# Nanobody substitutions against gamma-glutamylcyclotransferase

The target is gamma-glutamylcyclotransferase from a Cyclobacteriaceae bacterium.

Target sequence: MTRNSLYAFYGSLRRGMELYKKFEPHLQYKFSMWLSGYEMYSLGPYPCIVHSQNYSSKILVEVMEVCHAETEKEIHEIEIDAGYFLTHLQLQNQQVGIYLFNESKNYPPVLSGDWVTFFGELER

Starting nanobody, numbered sequentially along the chain: QVQLQESGGGLVQPGGSLRLSCTASESLSNFNILGWYRQISGKERELVARIITIFNLPDYSDSVKGRFTITRDNTKNTVYLQMNSLKRGDTAVYYCNAKTFEDGKWHDIWGQGTQVTVSS

All structures are computed, and every outcome comes from comparing predicted interfaces rather than from measurement.

## Gly32, Leu33, Tyr50 and Gln101

Q: How does the nanobody fare with glycine in place of Asn32, leucine in place of Ile33, tyrosine in place of Arg50 and glutamine in place of Phe101?

A: Predicted binding is far weaker, with no reliable pose, so the starting design remains the current lead. There, Arg50 forms salt bridges with target Glu18 and Glu123, Ile33 rests on target Phe119, and Phe101 covers target Ser42, Leu43, Gly44 and Pro108. Losing the charge or the ring could each matter.

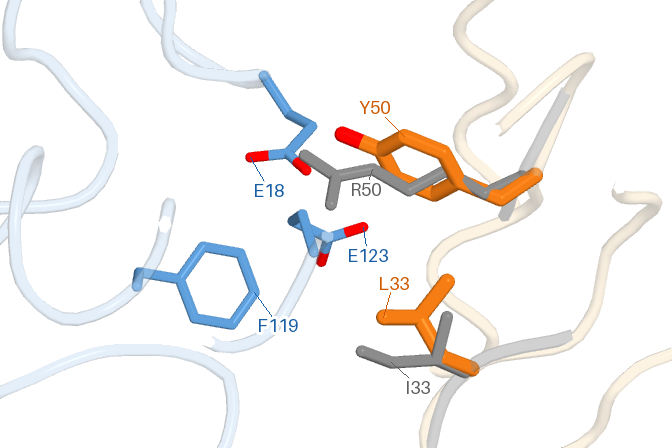
Tyr50 and Leu33 are overlaid on the earlier pose near target Glu18, Phe119 and Glu123, with old side chains gray, new ones orange and target residues blue. Each close-up shows one of several predicted models, with close polar atoms joined by dashes; the description keeps to bonds found in a majority of the models.

## Val54 and Gln108

Q: What about valine in place of Ile54 and glutamine in place of Asp108?

A: This candidate ranks higher and becomes the current lead. The smaller Val54, in CDR2, still lies against target Tyr46, while CDR3 position 108 has no lasting contact either way. Nanobody Lys99 gains contact with target Leu122, and Phe101 leaves target Ser42. Neither substitution clearly explains the gain.

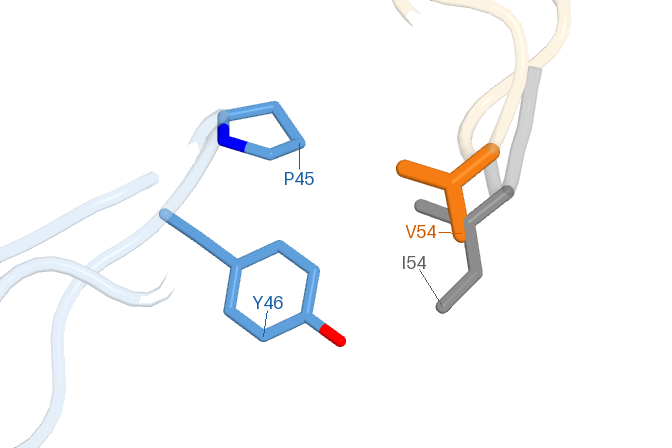
Valine in place of Ile54 is shown with target Pro45 and Tyr46.

## Pro52 and Tyr106

Q: What follows from proline in place of Ile52 and tyrosine in place of Trp106?

A: The pair is predicted to be very damaging and is dropped. The lead's Ile52 touches target Glu18, Pro45 and Phe119, and its Trp106 spans target Gly44, Pro45 and Leu122. No dependable pose remains, perhaps because proline constrains CDR2 or tyrosine covers less nonpolar surface.

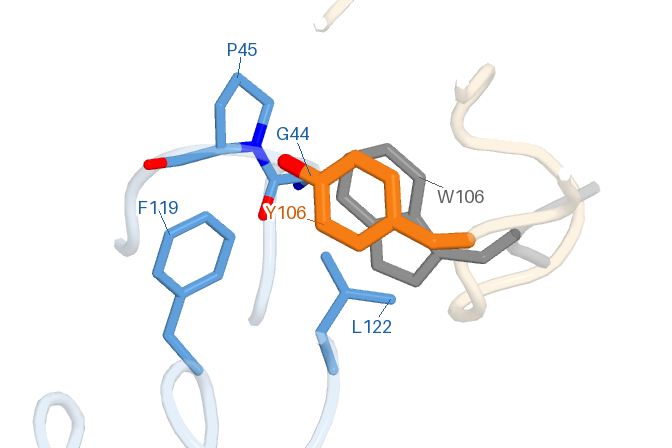
Tyr106 is overlaid on the earlier pose beside target Gly44, Pro45, Phe119 and Leu122.

## Val33, Lys50, Arg57 and Ile104

Q: How do valine in place of Ile33, lysine in place of Arg50, arginine in place of Leu57 and isoleucine in place of Gly104 compare?

A: They rank far lower, with uncertain docking, and the lead stands. Lysine keeps the charge that pairs with the target's glutamates but lacks arginine's forked tip. Arg57 puts a positive charge where leucine meets target Glu18 and Lys22, and Ile104 adds bulk where glycine grazes target Pro108.

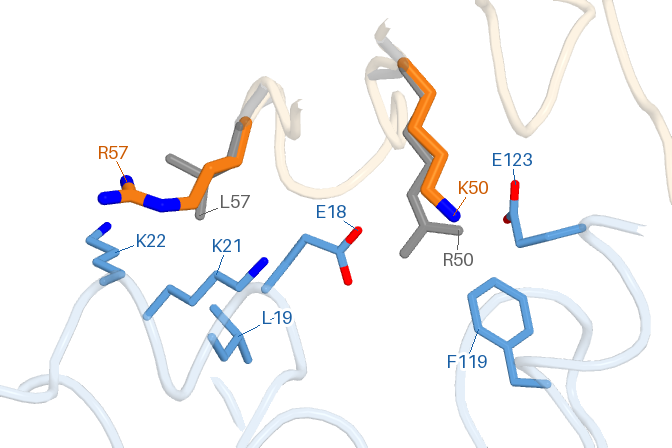
Arg57 and Lys50 are overlaid on the earlier pose near target Glu18, Lys21, Lys22 and Glu123.

## Asp32, Lys53, Trp55 and Leu100

Q: What happens with aspartate in place of Asn32, lysine in place of Thr53, tryptophan in place of Phe55 and leucine in place of Thr100?

A: The result is a better predicted binder, and all four substitutions carry forward. Trp55 keeps phenylalanine's contacts with target Ser12, Leu19 and Tyr46, reaches target Ile78, and hydrogen-bonds to target Ser12 and Glu18. Its larger ring with an NH donor plausibly suits this partly polar site, though it is not tested alone. The other three make no persistent contact.

Elsewhere, nanobody Tyr37 meets target Glu123 and Val54 meets target Pro45, while Ile52 leaves that proline and Arg50 lies less snugly against that glutamate.

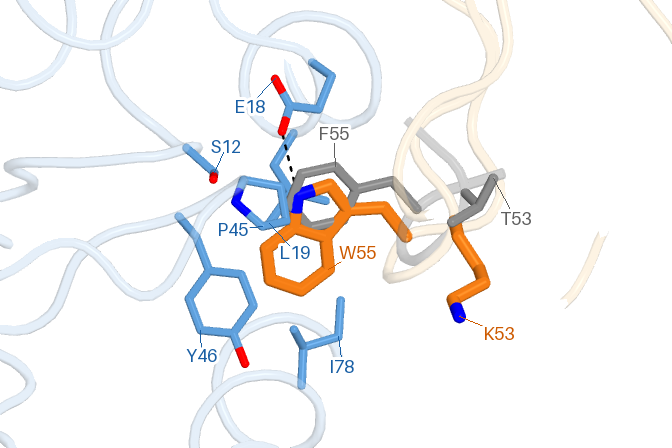
Trp55 and Lys53 are shown with target Ser12, Glu18, Leu19, Tyr46 and Ile78.

## Ile57, Ser59, His99 and Asn101

Q: Where does a candidate rank with isoleucine in place of Leu57, serine in place of Asp59, histidine in place of Lys99 and asparagine in place of Phe101?

A: It ranks far below the current lead and has no trustworthy pose. Serine cannot reproduce Asp59's salt bridge to target Lys21, and small, polar asparagine seems a poor match for the target loops that Phe101 covers.

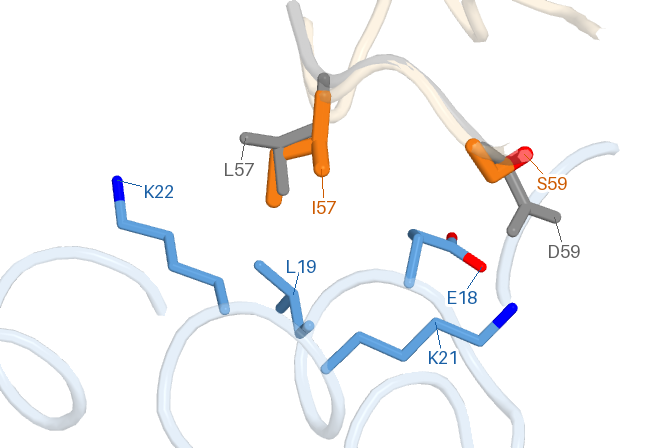
Ile57 and Ser59 are overlaid on the earlier pose near target Glu18, Leu19, Lys21 and Lys22.

## Asn33, Ile54, Tyr57 and Arg104

Q: What comes of asparagine in place of Ile33, isoleucine in place of Val54, tyrosine in place of Leu57 and arginine in place of Gly104?

A: Predicted binding is much weaker, and the lead is kept. The model cannot place this candidate reliably. Asparagine offers target Phe119 a polar partner, and tyrosine may fit badly where leucine nestles against target Glu18, Leu19 and Lys22. Ile54 merely restores the starting residue.

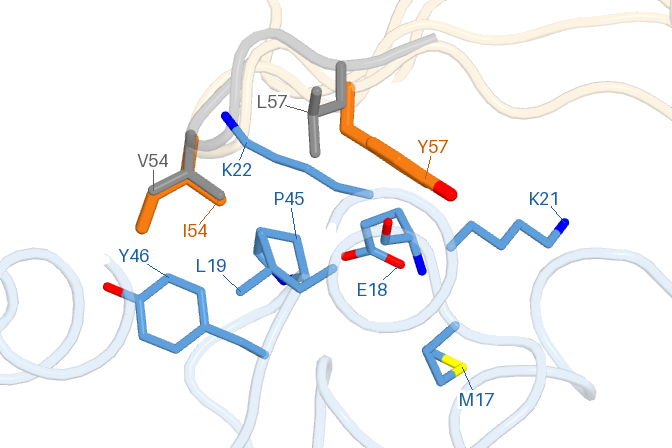
Ile54 and Tyr57 are overlaid on the earlier pose near target Glu18, Leu19, Lys22, Pro45 and Tyr46.

## Ile28, Ala58, Thr100 and Glu105

Q: What is the effect of isoleucine in place of Leu28, alanine in place of Pro58, threonine in place of Leu100 and glutamate in place of Lys105?

A: This is a far poorer predicted binder and is set aside. None of these positions steadily touches the target, before or after. Yet nanobody Tyr37, Leu57 and Lys99 lose contact with target Glu123, Leu19 and Leu122, respectively, which suggests an indirect effect on loop shape.

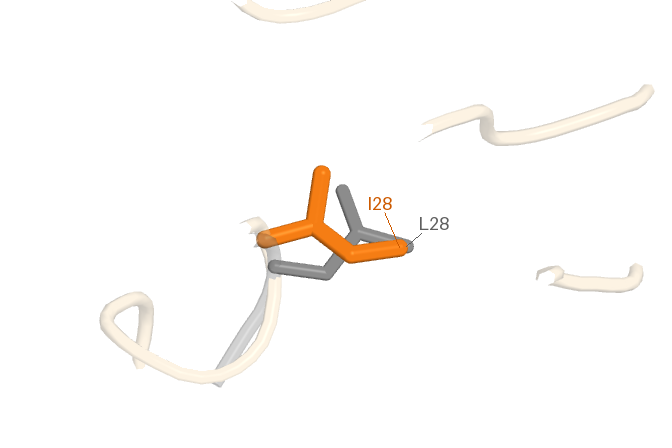
Isoleucine in place of Leu28 is shown, with no target residue close enough to draw.

## Val33 and Asp52

Q: How about valine in place of Ile33 and aspartate in place of Ile52?

A: The candidate ranks much lower, leaving the lead unchanged. Its pose is unreliable. Aspartate may be repelled by target Glu18, which Ile52 touches, and the shorter valine may fall short of target Phe119.

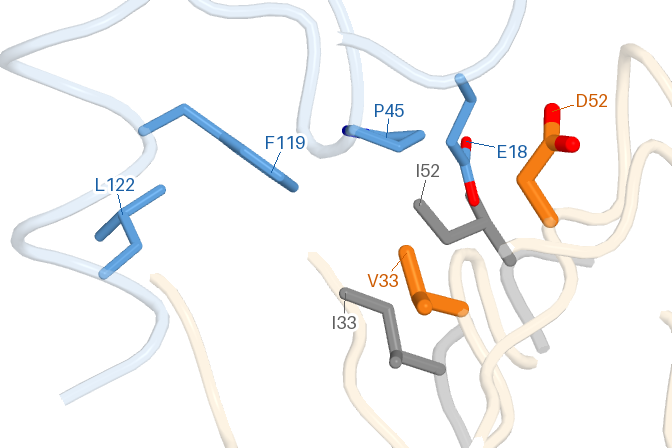
Asp52 and Val33 are shown with target Glu18, Pro45, Phe119 and Leu122.

## Glu52 and Tyr59

Q: What do glutamate in place of Ile52 and tyrosine in place of Asp59 do?

A: Together they are predicted to be severely damaging, and neither is kept. No clear docking emerges. Glu52 again brings an acid toward target Glu18, while neutral tyrosine gives up the charge pairing with target Lys21.

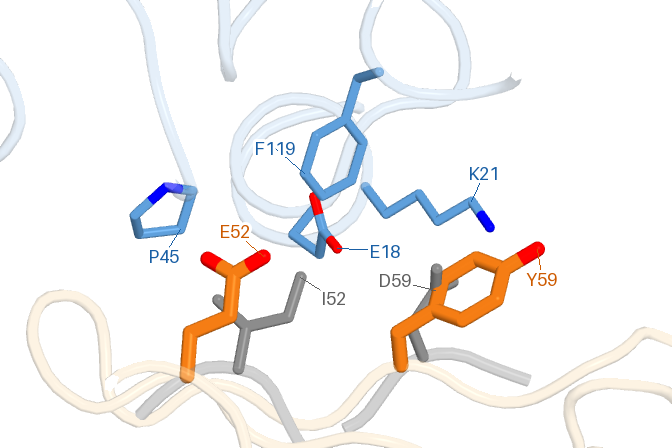
Glu52 and Tyr59 are shown with target Glu18, Lys21, Pro45 and Phe119.

## Tyr99 and Ile101

Q: How does CDR3 respond to tyrosine in place of Lys99 and isoleucine in place of Phe101?

A: Predicted binding is far weaker, with no settled pose, so the lead holds. Lysine's flexible chain lies against target Leu122, where a ring may not fit. Isoleucine is nonpolar but lacks the flat face phenylalanine offers target Leu43, Gly44 and Pro108.

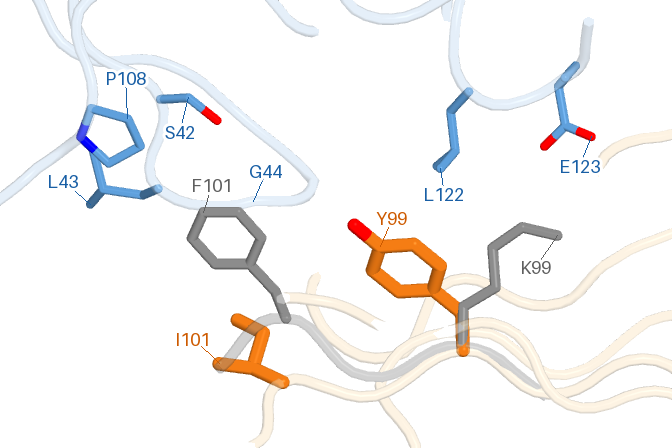
Ile101 and Tyr99 are overlaid on the earlier pose near target Leu43, Gly44, Pro108 and Leu122.

## Ile50, Asp52, Asp57 and Leu106

Q: What results from isoleucine in place of Arg50, aspartate in place of both Ile52 and Leu57, and leucine in place of Trp106?

A: The candidate ranks far lower and is discarded. Its placement is uncertain, and there are several possible causes: Ile50 cannot form the salt bridge to target Glu123, both aspartates replace neighbors of target Glu18, and leucine is much smaller than tryptophan.

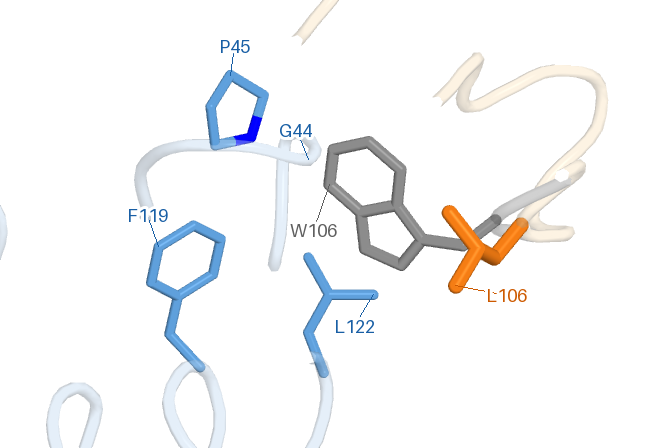
Leu106 is overlaid on the earlier pose beside target Gly44, Pro45, Phe119 and Leu122.

## Ile50, Leu52, Asn59 and Ile104

Q: And isoleucine in place of both Arg50 and Gly104, leucine in place of Ile52 and asparagine in place of Asp59?

A: They make a much poorer predicted binder, without a credible pose, and the lead stays. The charges that pair with target Glu123 and Lys21 both disappear, which could mask any effect of the mild change at position 52.

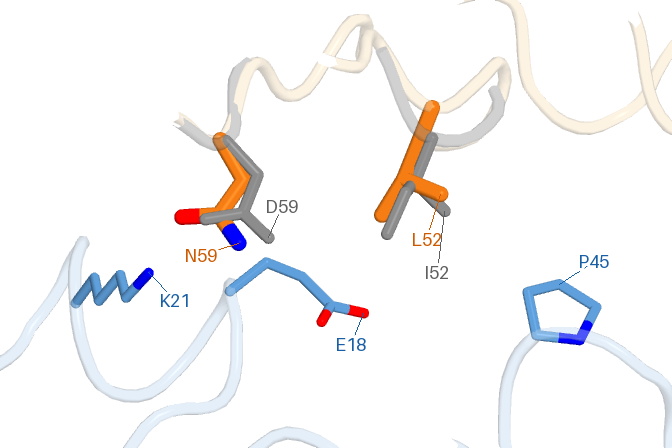
Leu52 and Asn59 are overlaid on the earlier pose near target Glu18, Lys21 and Pro45.

## Ala58 and Tyr107

Q: What happens with alanine in place of Pro58 and tyrosine in place of His107?

A: This pair is predicted to be advantageous and joins the current lead. Neither position steadily touches the target, but nanobody Tyr60 gains a backbone hydrogen bond to target Lys21, and Asp59 settles against target Glu18 despite their like charges. Removing proline may let CDR2 adjust, although Ala58 also appears in an earlier, much lower-ranked candidate and cannot be credited alone.

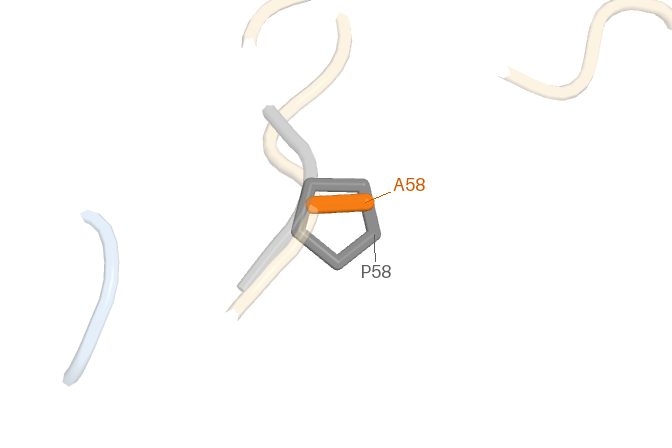
Alanine in place of Pro58 is shown, with no target residue close enough to draw.

## Val52 and Met99

Q: How do valine in place of Ile52 and methionine in place of Lys99 fare?

A: Predicted binding is much weaker, and both are dropped. No reliable pose is found. Valine shortens the side chain touching target Glu18, while methionine keeps a long chain for target Leu122 but loses the charge. The contacts alone do not explain so large a fall.

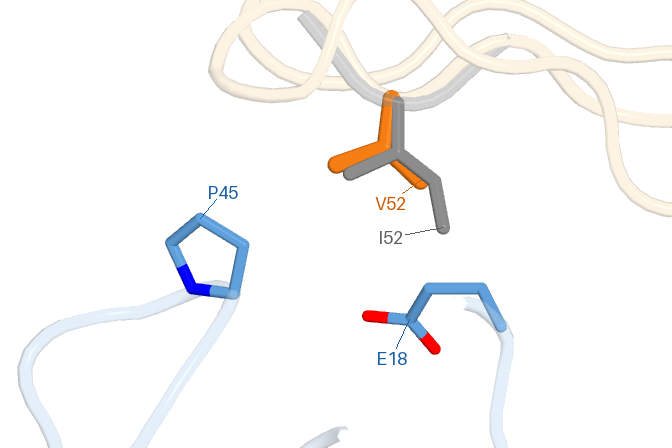
Val52 is overlaid on the earlier pose near target Glu18 and Pro45.

## Thr59 and Gln99

Q: What about threonine in place of Asp59 and glutamine in place of Lys99?

A: This candidate ranks far below the lead, which is retained. Its docking is doubtful. Threonine removes the like-charge pairing with target Glu18 but also the salt bridge to target Lys21, and glutamine puts a shorter, neutral chain by target Leu122.

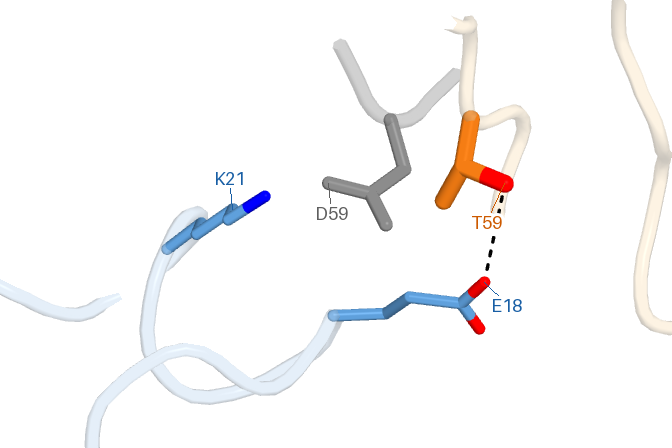
Threonine in place of Asp59 is shown with target Glu18 and Lys21.

## What this target favors

The best design carries Asp32, Lys53, Val54, Trp55, Ala58, Leu100, Tyr107 and Gln108. It ranks far above the start and has a confidently predicted interface.

Final nanobody: QVQLQESGGGLVQPGGSLRLSCTASESLSNFDILGWYRQISGKERELVARIIKVWNLADYSDSVKGRFTITRDNTKNTVYLQMNSLKRGDTAVYYCNAKLFEDGKWYQIWGQGTQVTVSS

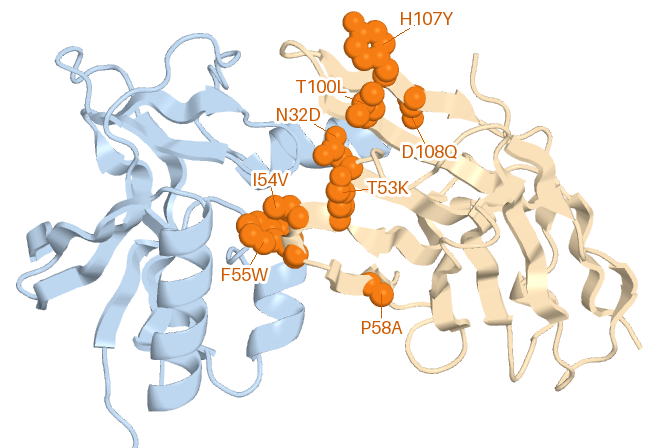
The final complex shows the target in pale blue, the nanobody in pale orange and side chains that differ from the start as orange spheres.

The predictions favor a largely nonpolar CDR2: Ile52 against target Glu18, Val54 on target Pro45 and Tyr46, Leu57 by target Leu19 and Lys22, and a large, hydrogen-bonding Trp55 among target Ser12, Glu18, Leu19, Tyr46 and Ile78. Nanobody Arg50 and Tyr37 supply charge and hydrogen bonding to target Glu123, while Asp59 and the Tyr60 backbone engage target Lys21. Nonpolar Ile33 meets target Phe119. In CDR3, aromatic Phe101 and Trp106 flank target Gly44, and Lys99's long chain meets target Leu122.

The predictions disfavor acids at nanobody position 52, neutral residues at 50, 59 or 99, smaller side chains at 101 or 106, bulk at 104, and replacing Ile33, Ile52 or Leu57 even with close relatives. Each warning rests on combined substitutions, so no single position's share is known.